The target was a DUF1311 domain-containing protein from Brevundimonas.

Target sequence: MILSLVLALTAGPIAVQDRSDAYFSCQSQSKGAGLQACLDNALANEDRFLNAAYRAARQGLDRAETLQLRDRQRAWIRARDAACDSRAADQSDPALARAARTDCLLTWTAERNLWLENTYLTGSRK

Starting minibinder sequence: MQKELDMLKYQYEKFLKDISDFYKKGKSLTYEQKKEVYKELEELEKEIKALAKANGSTDFDEYFI

Predicted starting complex, target first:
């Protein structure tokens, strides 16, 4: 319920100021120079997790349900990419823009992983 | 080469089923467990893709978004 939550209430929402814990951990370890590589690695992990969750979710679906999930995932990818392109556009420095985009992708993808797990992999709903 | 591909696809499907069954028992993988388990799954996927390409098979492509 919350429109986007407590964070939206506090910030009028600059998502850049609500960067992920992984962003801050990467920033701390890398002193900036390795920030992008650290974020890229975290995103690669979440992409791997998303792909695995998607493929495992298909195990319990018939053909029509599988096509529906695929179409939902394709639509979600487009929405994620658009949102994170917008996040990058808020930054004038190209390196900060790239990091902001990667952090946005990471956050969206981690959330989608939980959604797939909760919706398709548990016995509670499907 | 086709027999190897079929065996790897079977292992892959079993791997996915084991993950699904784990969640159906009310469990979930932690972040660190996902890094290890899904790395192994990804490595198996790479092997299957390589053999499928060598064999001219495209039926594994349906697992990708």
């Amino acid at each position: 319920m919350i429109l986007s939550l407590v964070l939206a209430l506090t910030a009028g929402p600059i998502a850049v100021q609500d960067r992920s814990d992984a962003y801050f951990s990467c920033q701390s370890q890398s002193k900036g120079a390795g920030l992008q590589a650290c974020l890229d690695n975290a995103l690669a992990n979440e992409d791997r997790f998303l792909n695995a969750a998607y493929r495992a979710a298909r195990q319990g679906l018939d053909r029509a349900e599988t096509l529906q999930l695929r179409d939902r995932q394709r639509a979600w990818i487009r929405a994620r990419d658009a949102a994170c392109d917008s996040r990058a556009a808020d930054q004038s420095d190209p390196a900060l823009a790239r990091a902001a985009r990667t952090d946005c992708l990471l956050t969206w993808t981690a959330e989608r992983n939980l959604w797939l797990e909760n919706t398709y992999l548990t016995g509670s709903r499907k | 080469m086709q027999k190897e591909l079929d065996m790897l696809k079977y292992q892959y499907e079993k791997f996915l089923k084991d993950i699904s069954d784990f969640y159906k028992k009310g469990k979930s993988l932690t972040y660190e467990q996902k890094k290890e388990v899904y790395k192994e799954l990804e490595e198996l996927e790479k092997e299957i893709k390589a053999l499928a390409k060598a064999n001219g098979s495209t039926d594994f492509d349906e697992y990708f978004i």

Nothing was tested in the laboratory: all structures and effects on binding are a model's predictions.

## Trial 1: F64L

F64L had a neutral predicted effect, so the starting design remained the baseline. Near the binder's C-terminus, Phe64 had rested against the target's Arg55, whereas leucine only grazed target Arg55 and Arg70. The binder's Lys49 also came close to the similarly charged Arg55. Since the design tolerated both shifts, the aromatic ring probably contributed little.

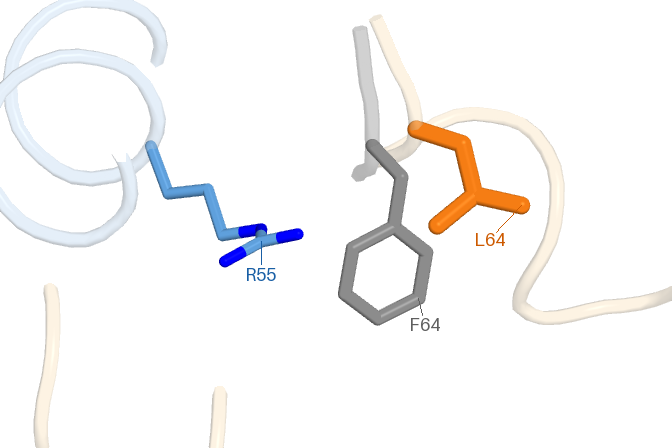
F64L beside target Arg55, with the old side chain gray, the new one orange and target residues blue, as in all the close-ups. Throughout, dashed lines are the polar contacts of just the one model drawn; some don't hold up in repeat predictions, and the text doesn't count them.

## Trial 2: Y23W and K34R

Together, Y23W and K34R had a strongly negative predicted effect. Tyr23, in the binder's first helix, had hydrogen-bonded to target Glu117 and lain against it and Leu121. Lys34, in the second helix, had formed a salt bridge with the same glutamate. The variant could not be placed reliably on the target. Both replacements are bulkier and may have crowded this shared site, although either could have been responsible.

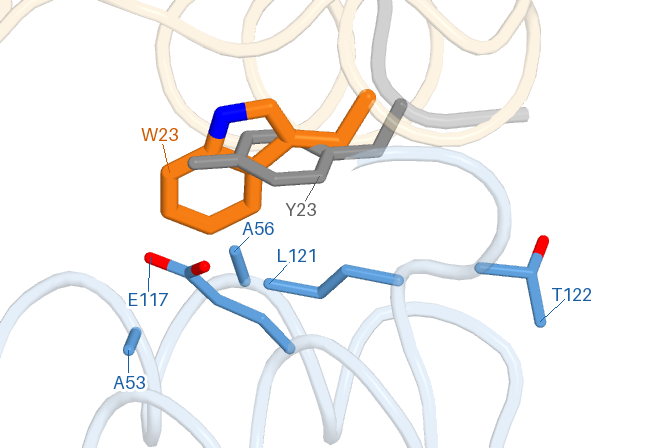
Y23W among target Ala53, Ala56, Glu117, Leu121 and Thr122.

## Trial 3: Y31F and E62D

The predicted effect of Y31F with E62D was also strongly negative. The binder's Tyr31 had leaned on target Phe49, while Glu62, in the third helix, had made a backbone hydrogen bond with target Arg58. No dependable binding arrangement emerged. Phenylalanine keeps a ring, and aspartate keeps the charge and backbone, so the old contacts did not readily explain so large a loss.

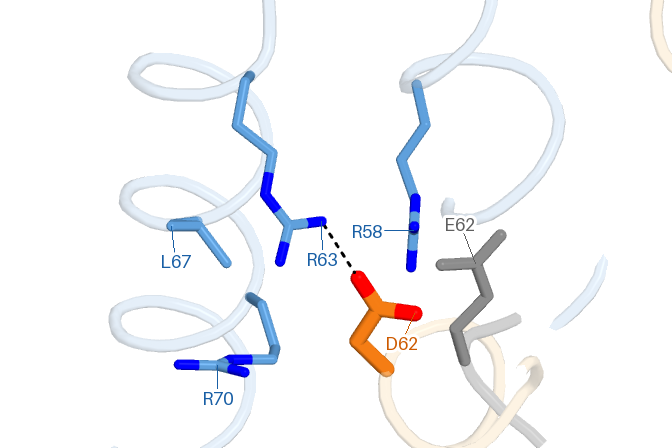
E62D with target Arg58, Arg63, Leu67 and Arg70.

## Trial 4: K17L and I19L

Combining K17L and I19L in the first helix gave a negative predicted effect. Leu17 sat more closely against target Gln59 than lysine had, and Leu19, like isoleucine, only brushed target Ala56. Elsewhere, the binder's Tyr23 lost its hydrogen bond to target Glu117, and its Ile65 lost contact with target Arg74. The pair may have shifted the binder's seating enough to outweigh the local gain.

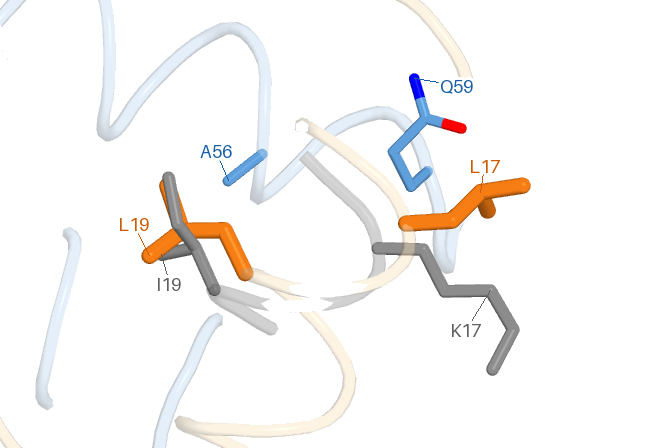
K17L and I19L facing target Ala56 and Gln59.

## Trial 5: K34A

For K34A alone, the predicted effect was large and negative. The binder's Lys34 had served two purposes, lying against target Phe49 and pairing its charge with target Glu117. Alanine has neither the reach nor the charge, and the modelled complex became uncertain. This suggested that the lysine was an anchor, without revealing which of its roles mattered more.

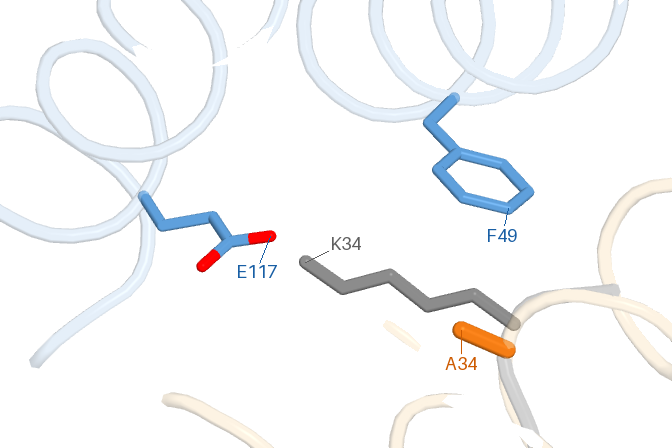
K34A laid onto the earlier design's pose, with target Phe49 and Glu117.

## Trial 6: L16M

L16M had a negative predicted effect. In the binder's first helix, Leu16 had nestled against target Arg55, Ala56 and Gln59; with methionine, the binder's position was no longer well defined. Both side chains are hydrophobic, but methionine is unbranched and more flexible. The compact shape of leucine probably suited this surface better.

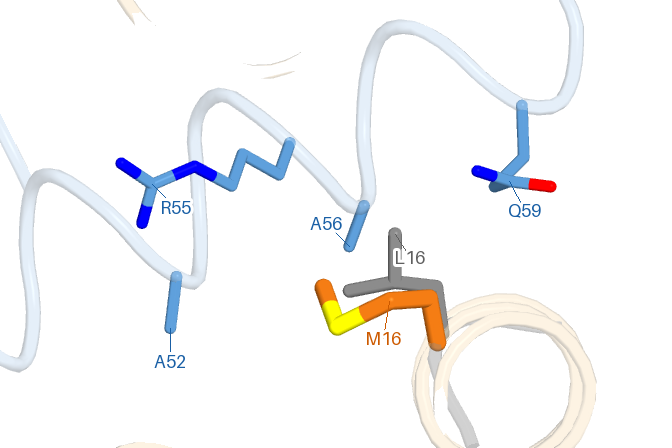
L16M against target Ala52, Arg55, Ala56 and Gln59.

## Trial 7: Y23L

With Y23L, the predicted effect was strongly negative, and the model found no convincing placement for the binder. Leucine remained hydrophobic but gave up the ring that had covered target Glu117 and Leu121, along with the hydroxyl that had bonded to Glu117. Taken with the tryptophan variant, this hinted that the site was selective about size and shape.

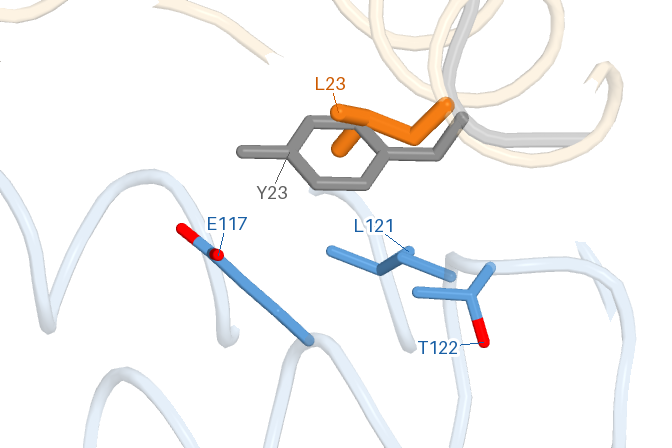
Y23L near target Glu117, Leu121 and Thr122.

## Trial 8: Y38D

The change Y38D produced a large negative predicted effect. Tyr38, in the binder's second helix, had spread across target Arg48, Phe49 and Ala52, and the aspartate variant lacked a reliable bound structure. A negative charge might seem a good match for the arginine, but aspartate is short and costly to strip of water. It probably could not replace a broad ring over this partly nonpolar patch.

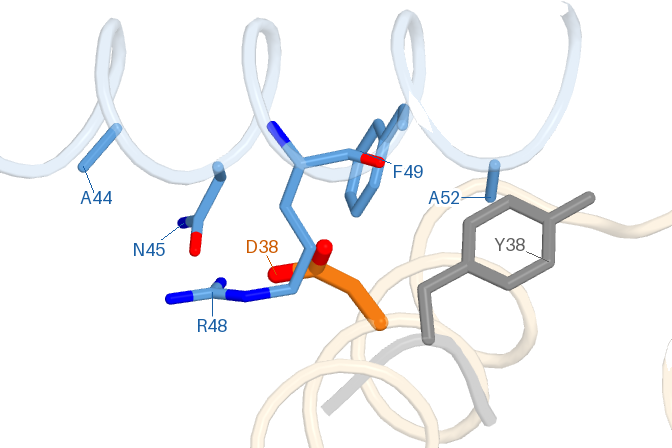
Y38D laid onto the earlier design's pose, with target Ala44, Asn45, Arg48, Phe49 and Ala52.

## Trial 9: Y31E

Y31E likewise had a strongly negative predicted effect, leaving the binder's placement in doubt. The change removed the binder ring that had met target Phe49 and introduced a carboxylate near target Glu46. Lost aromatic contact and charge repulsion were both plausible causes, though neither would account for the earlier variant containing Phe31.

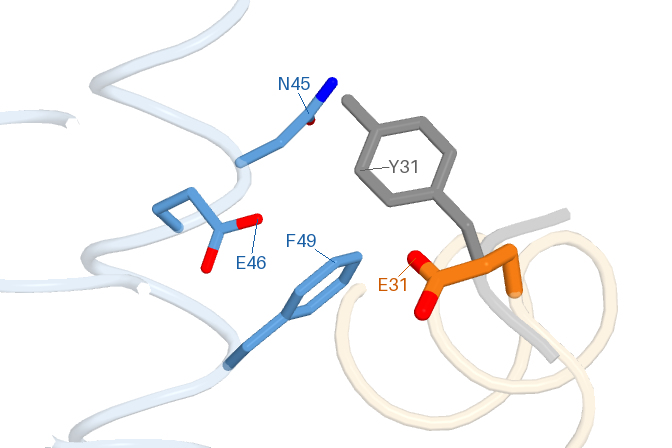
Y31E beside target Asn45, Glu46 and Phe49.

## Trial 10: S20V

S20V had a positive predicted effect and entered the baseline. Ser20, in the binder's first helix, had made only glancing contact with target Ala56 and Leu121. Valine settled against target Ala56 and Gln59, and farther away the binder's Tyr63 gained contact with target Arg58. Replacing a small polar group with a branched nonpolar one probably filled spare room beside the alanine's methyl group.

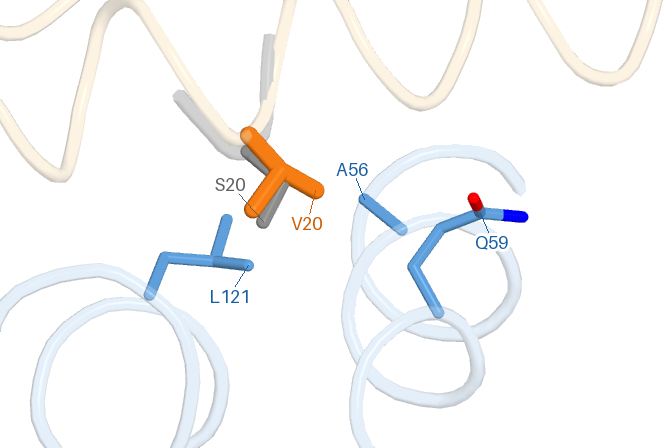
S20V with target Ala56, Gln59 and Leu121.

## Trial 11: Y23F

The predicted effect of Y23F was neutral, and tyrosine was retained. The binder's Phe23 lay against target Glu117 and Leu121 just as Tyr23 had; in this baseline, the tyrosine had shown no hydrogen bond to Glu117. The hydroxyl therefore seemed dispensable. Set beside the leucine and tryptophan variants, the result pointed to a six-membered aromatic ring as the useful feature.

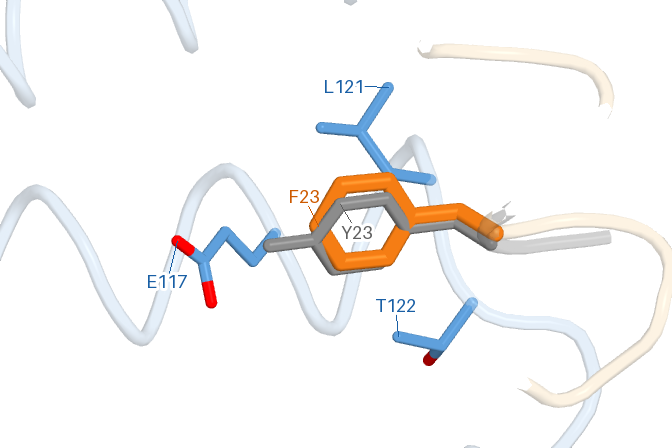
Y23F against target Glu117, Leu121 and Thr122.

## Trial 12: D21K

D21K reversed a charge in the binder's first helix with essentially no predicted effect, and it was not carried forward. Neither aspartate nor lysine made a lasting contact with the target. Although next in sequence to Val20, this residue probably faced solvent, since successive side chains point in different directions around a helix.

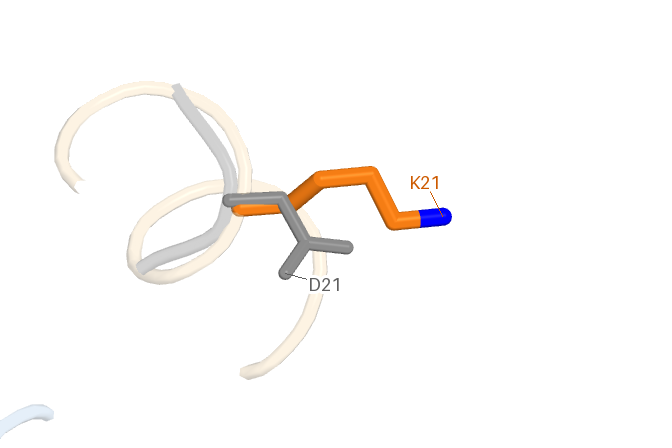
D21K, with no target residue close enough to be drawn.

## Trial 13: K17I and V20D

When K17I was paired with V20D, the predicted effect was strongly negative. The binder's Lys17 had only skimmed target Gln59, whereas Val20 had fitted against target Ala56 and Gln59. The variant yielded no trustworthy complex. Pressing a carboxylate into a site that had preferred valine to serine was the likelier cause, but the isoleucine could also have contributed.

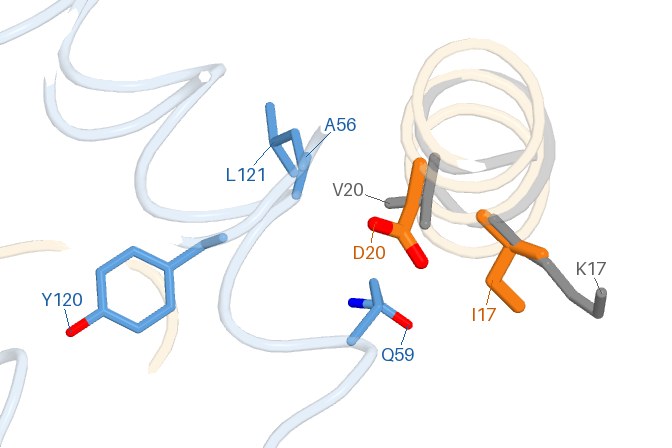
V20D and K17I with target Ala56, Gln59, Tyr120 and Leu121.

## Trial 14: Y31H

Y31H gave a negative predicted effect. In this baseline, the binder's Tyr31 touched target Phe49 and hydrogen-bonded to target Asn45. Histidine kept the Phe49 contact but bonded to target Glu46 instead, so the smaller ring and new partner were apparently an imperfect substitute. Tyrosine's combination of a full ring and a hydroxyl could explain why every variant at this position fell short, although phenylalanine was never tried alone.

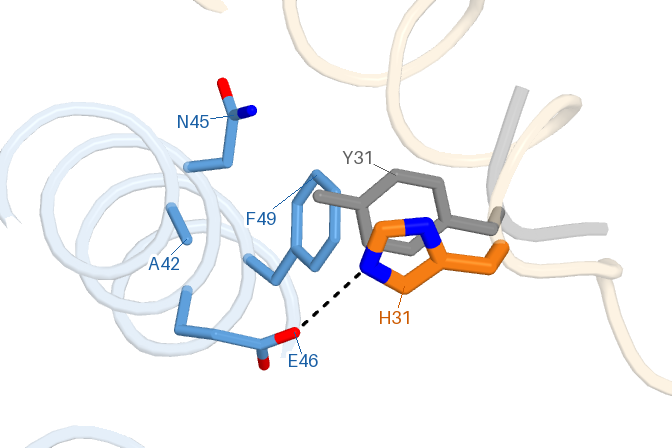
Y31H among target Ala42, Asn45, Glu46 and Phe49.

## Trial 15: Y12N and K35I

Y12N and K35I together had a strongly positive predicted effect, and both joined the baseline. In the binder's first helix, Tyr12 had made only slight contact with target Arg55, whereas asparagine formed a hydrogen bond with it. In the second helix, Ile35 met target Asn45 and Phe49, as lysine had.

Asparagine's amide oxygen is a suitable acceptor for arginine, and isoleucine offers a phenylalanine ring a nonpolar surface with no charge to accommodate. Either or both could have produced the gain, because neither was tried separately.

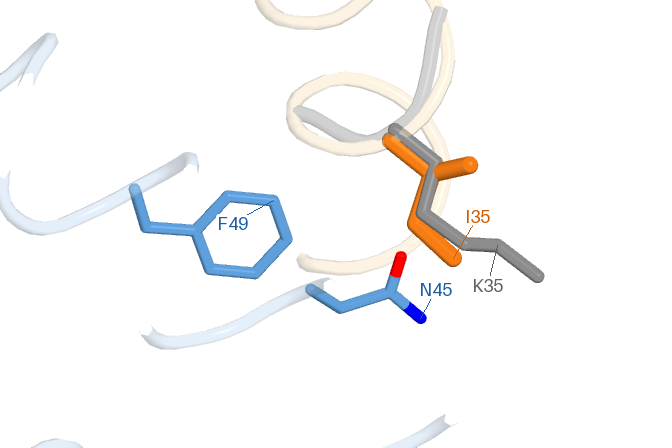
K35I against target Asn45 and Phe49.

## Trial 16: Y38R and I65E

For Y38R with I65E, the predicted effect was large and negative. The binder's Tyr38 had covered target Arg48, Phe49 and Ala52, and its terminal Ile65 had tucked against target Leu50, Tyr54 and Gln73. With both replaced, the model could not settle on a binding arrangement. Each change put a charge into a substantially nonpolar contact, and the new arginine may have repelled Arg48. Loss of the ring would fit the Y38D result too, but the blame could not be apportioned.

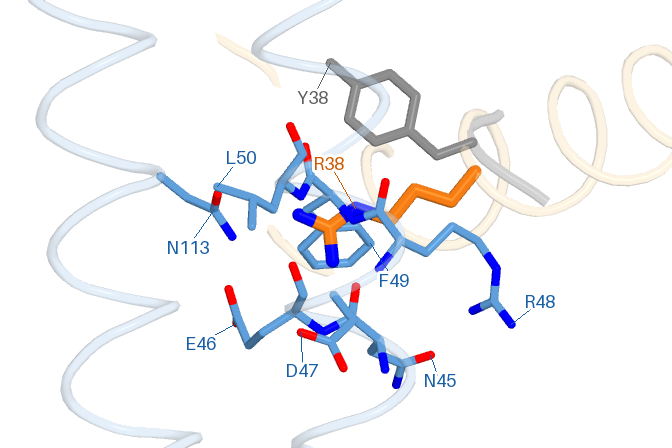
Y38R laid onto the earlier design's pose, with target residues including Asn45, Arg48, Phe49 and Leu50.

## Trial 17: Y63F

Y63F was neutral in its predicted effect, leaving the baseline unchanged. In the binder's third helix, phenylalanine preserved the tyrosine's contacts with target Arg55 and Arg58 and its backbone hydrogen bond with Arg55. A further backbone bond, with Arg58, brought no evident benefit. The ring and main chain, common to both residues, appeared to do the work.

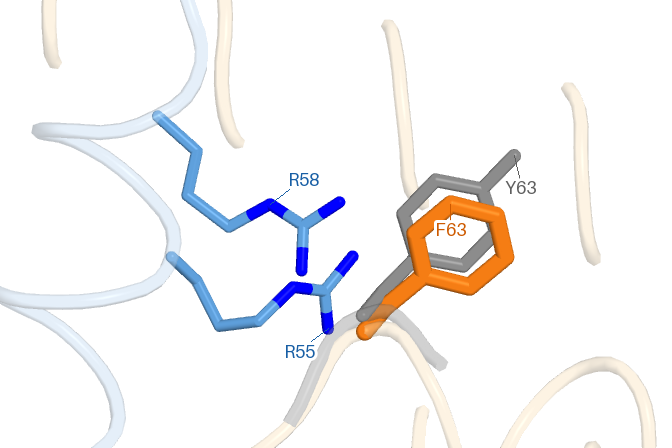
Y63F with target Arg55 and Arg58.

## The resulting design

The best design came from trial 15 and carried Y12N, S20V and K35I. It was predicted to bind far better than the starting design, with a confidently modelled interface.

Final minibinder sequence: MQKELDMLKYQNEKFLKDIVDFYKKGKSLTYEQKIEVYKELEELEKEIKALAKANGSTDFDEYFI

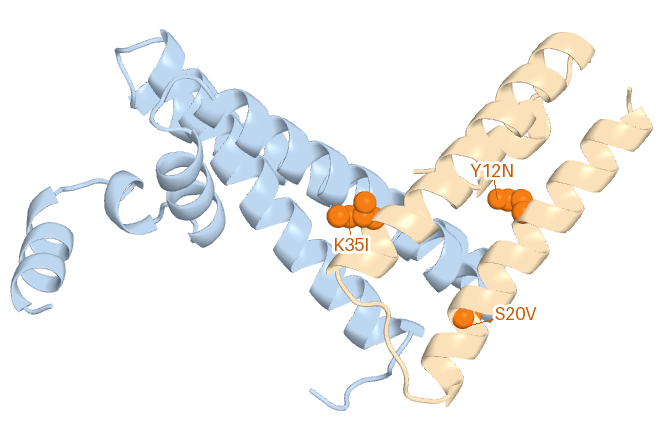
The whole final complex, with the target pale blue, the binder pale orange and the side chains that differ from the start as orange spheres.

## What the predictions favored

Around target Phe49, the predictions favored the binder's Tyr31 and Tyr38, with Lys34 reaching across to target Glu117. Against target Glu117 and Leu121, binder position 23 was best served by tyrosine or phenylalanine. Beside target Ala56 and Gln59, compact nonpolar side chains were preferred: leucine at binder position 16 and valine at 20. Asn12, bonded to target Arg55, and Ile35, against target Phe49, were favored as a pair.

The target's arginines also met the binder's acidic residues, Arg48 pairing with Glu42 and Arg55 with Glu45, though these salt bridges were never tested by a change. The binder's C-terminal stretch added backbone hydrogen bonds to target Arg55 and Arg58, and placed Ile65 against target Leu50 and Tyr54. Some freedom remained at binder positions 21, 63 and 64.

The predictions argued against shortening the binder's Lys34, exchanging its Leu16 for methionine, or giving up the rings at 23, 31 and 38. Acidic residues at 31 and 38 fared especially poorly, as did paired changes that put a charge at 20 or 65. Overall, the model favored close-fitting aromatic and branched side chains over the target's nonpolar patches, with charged groups placed where they could reach an opposite charge.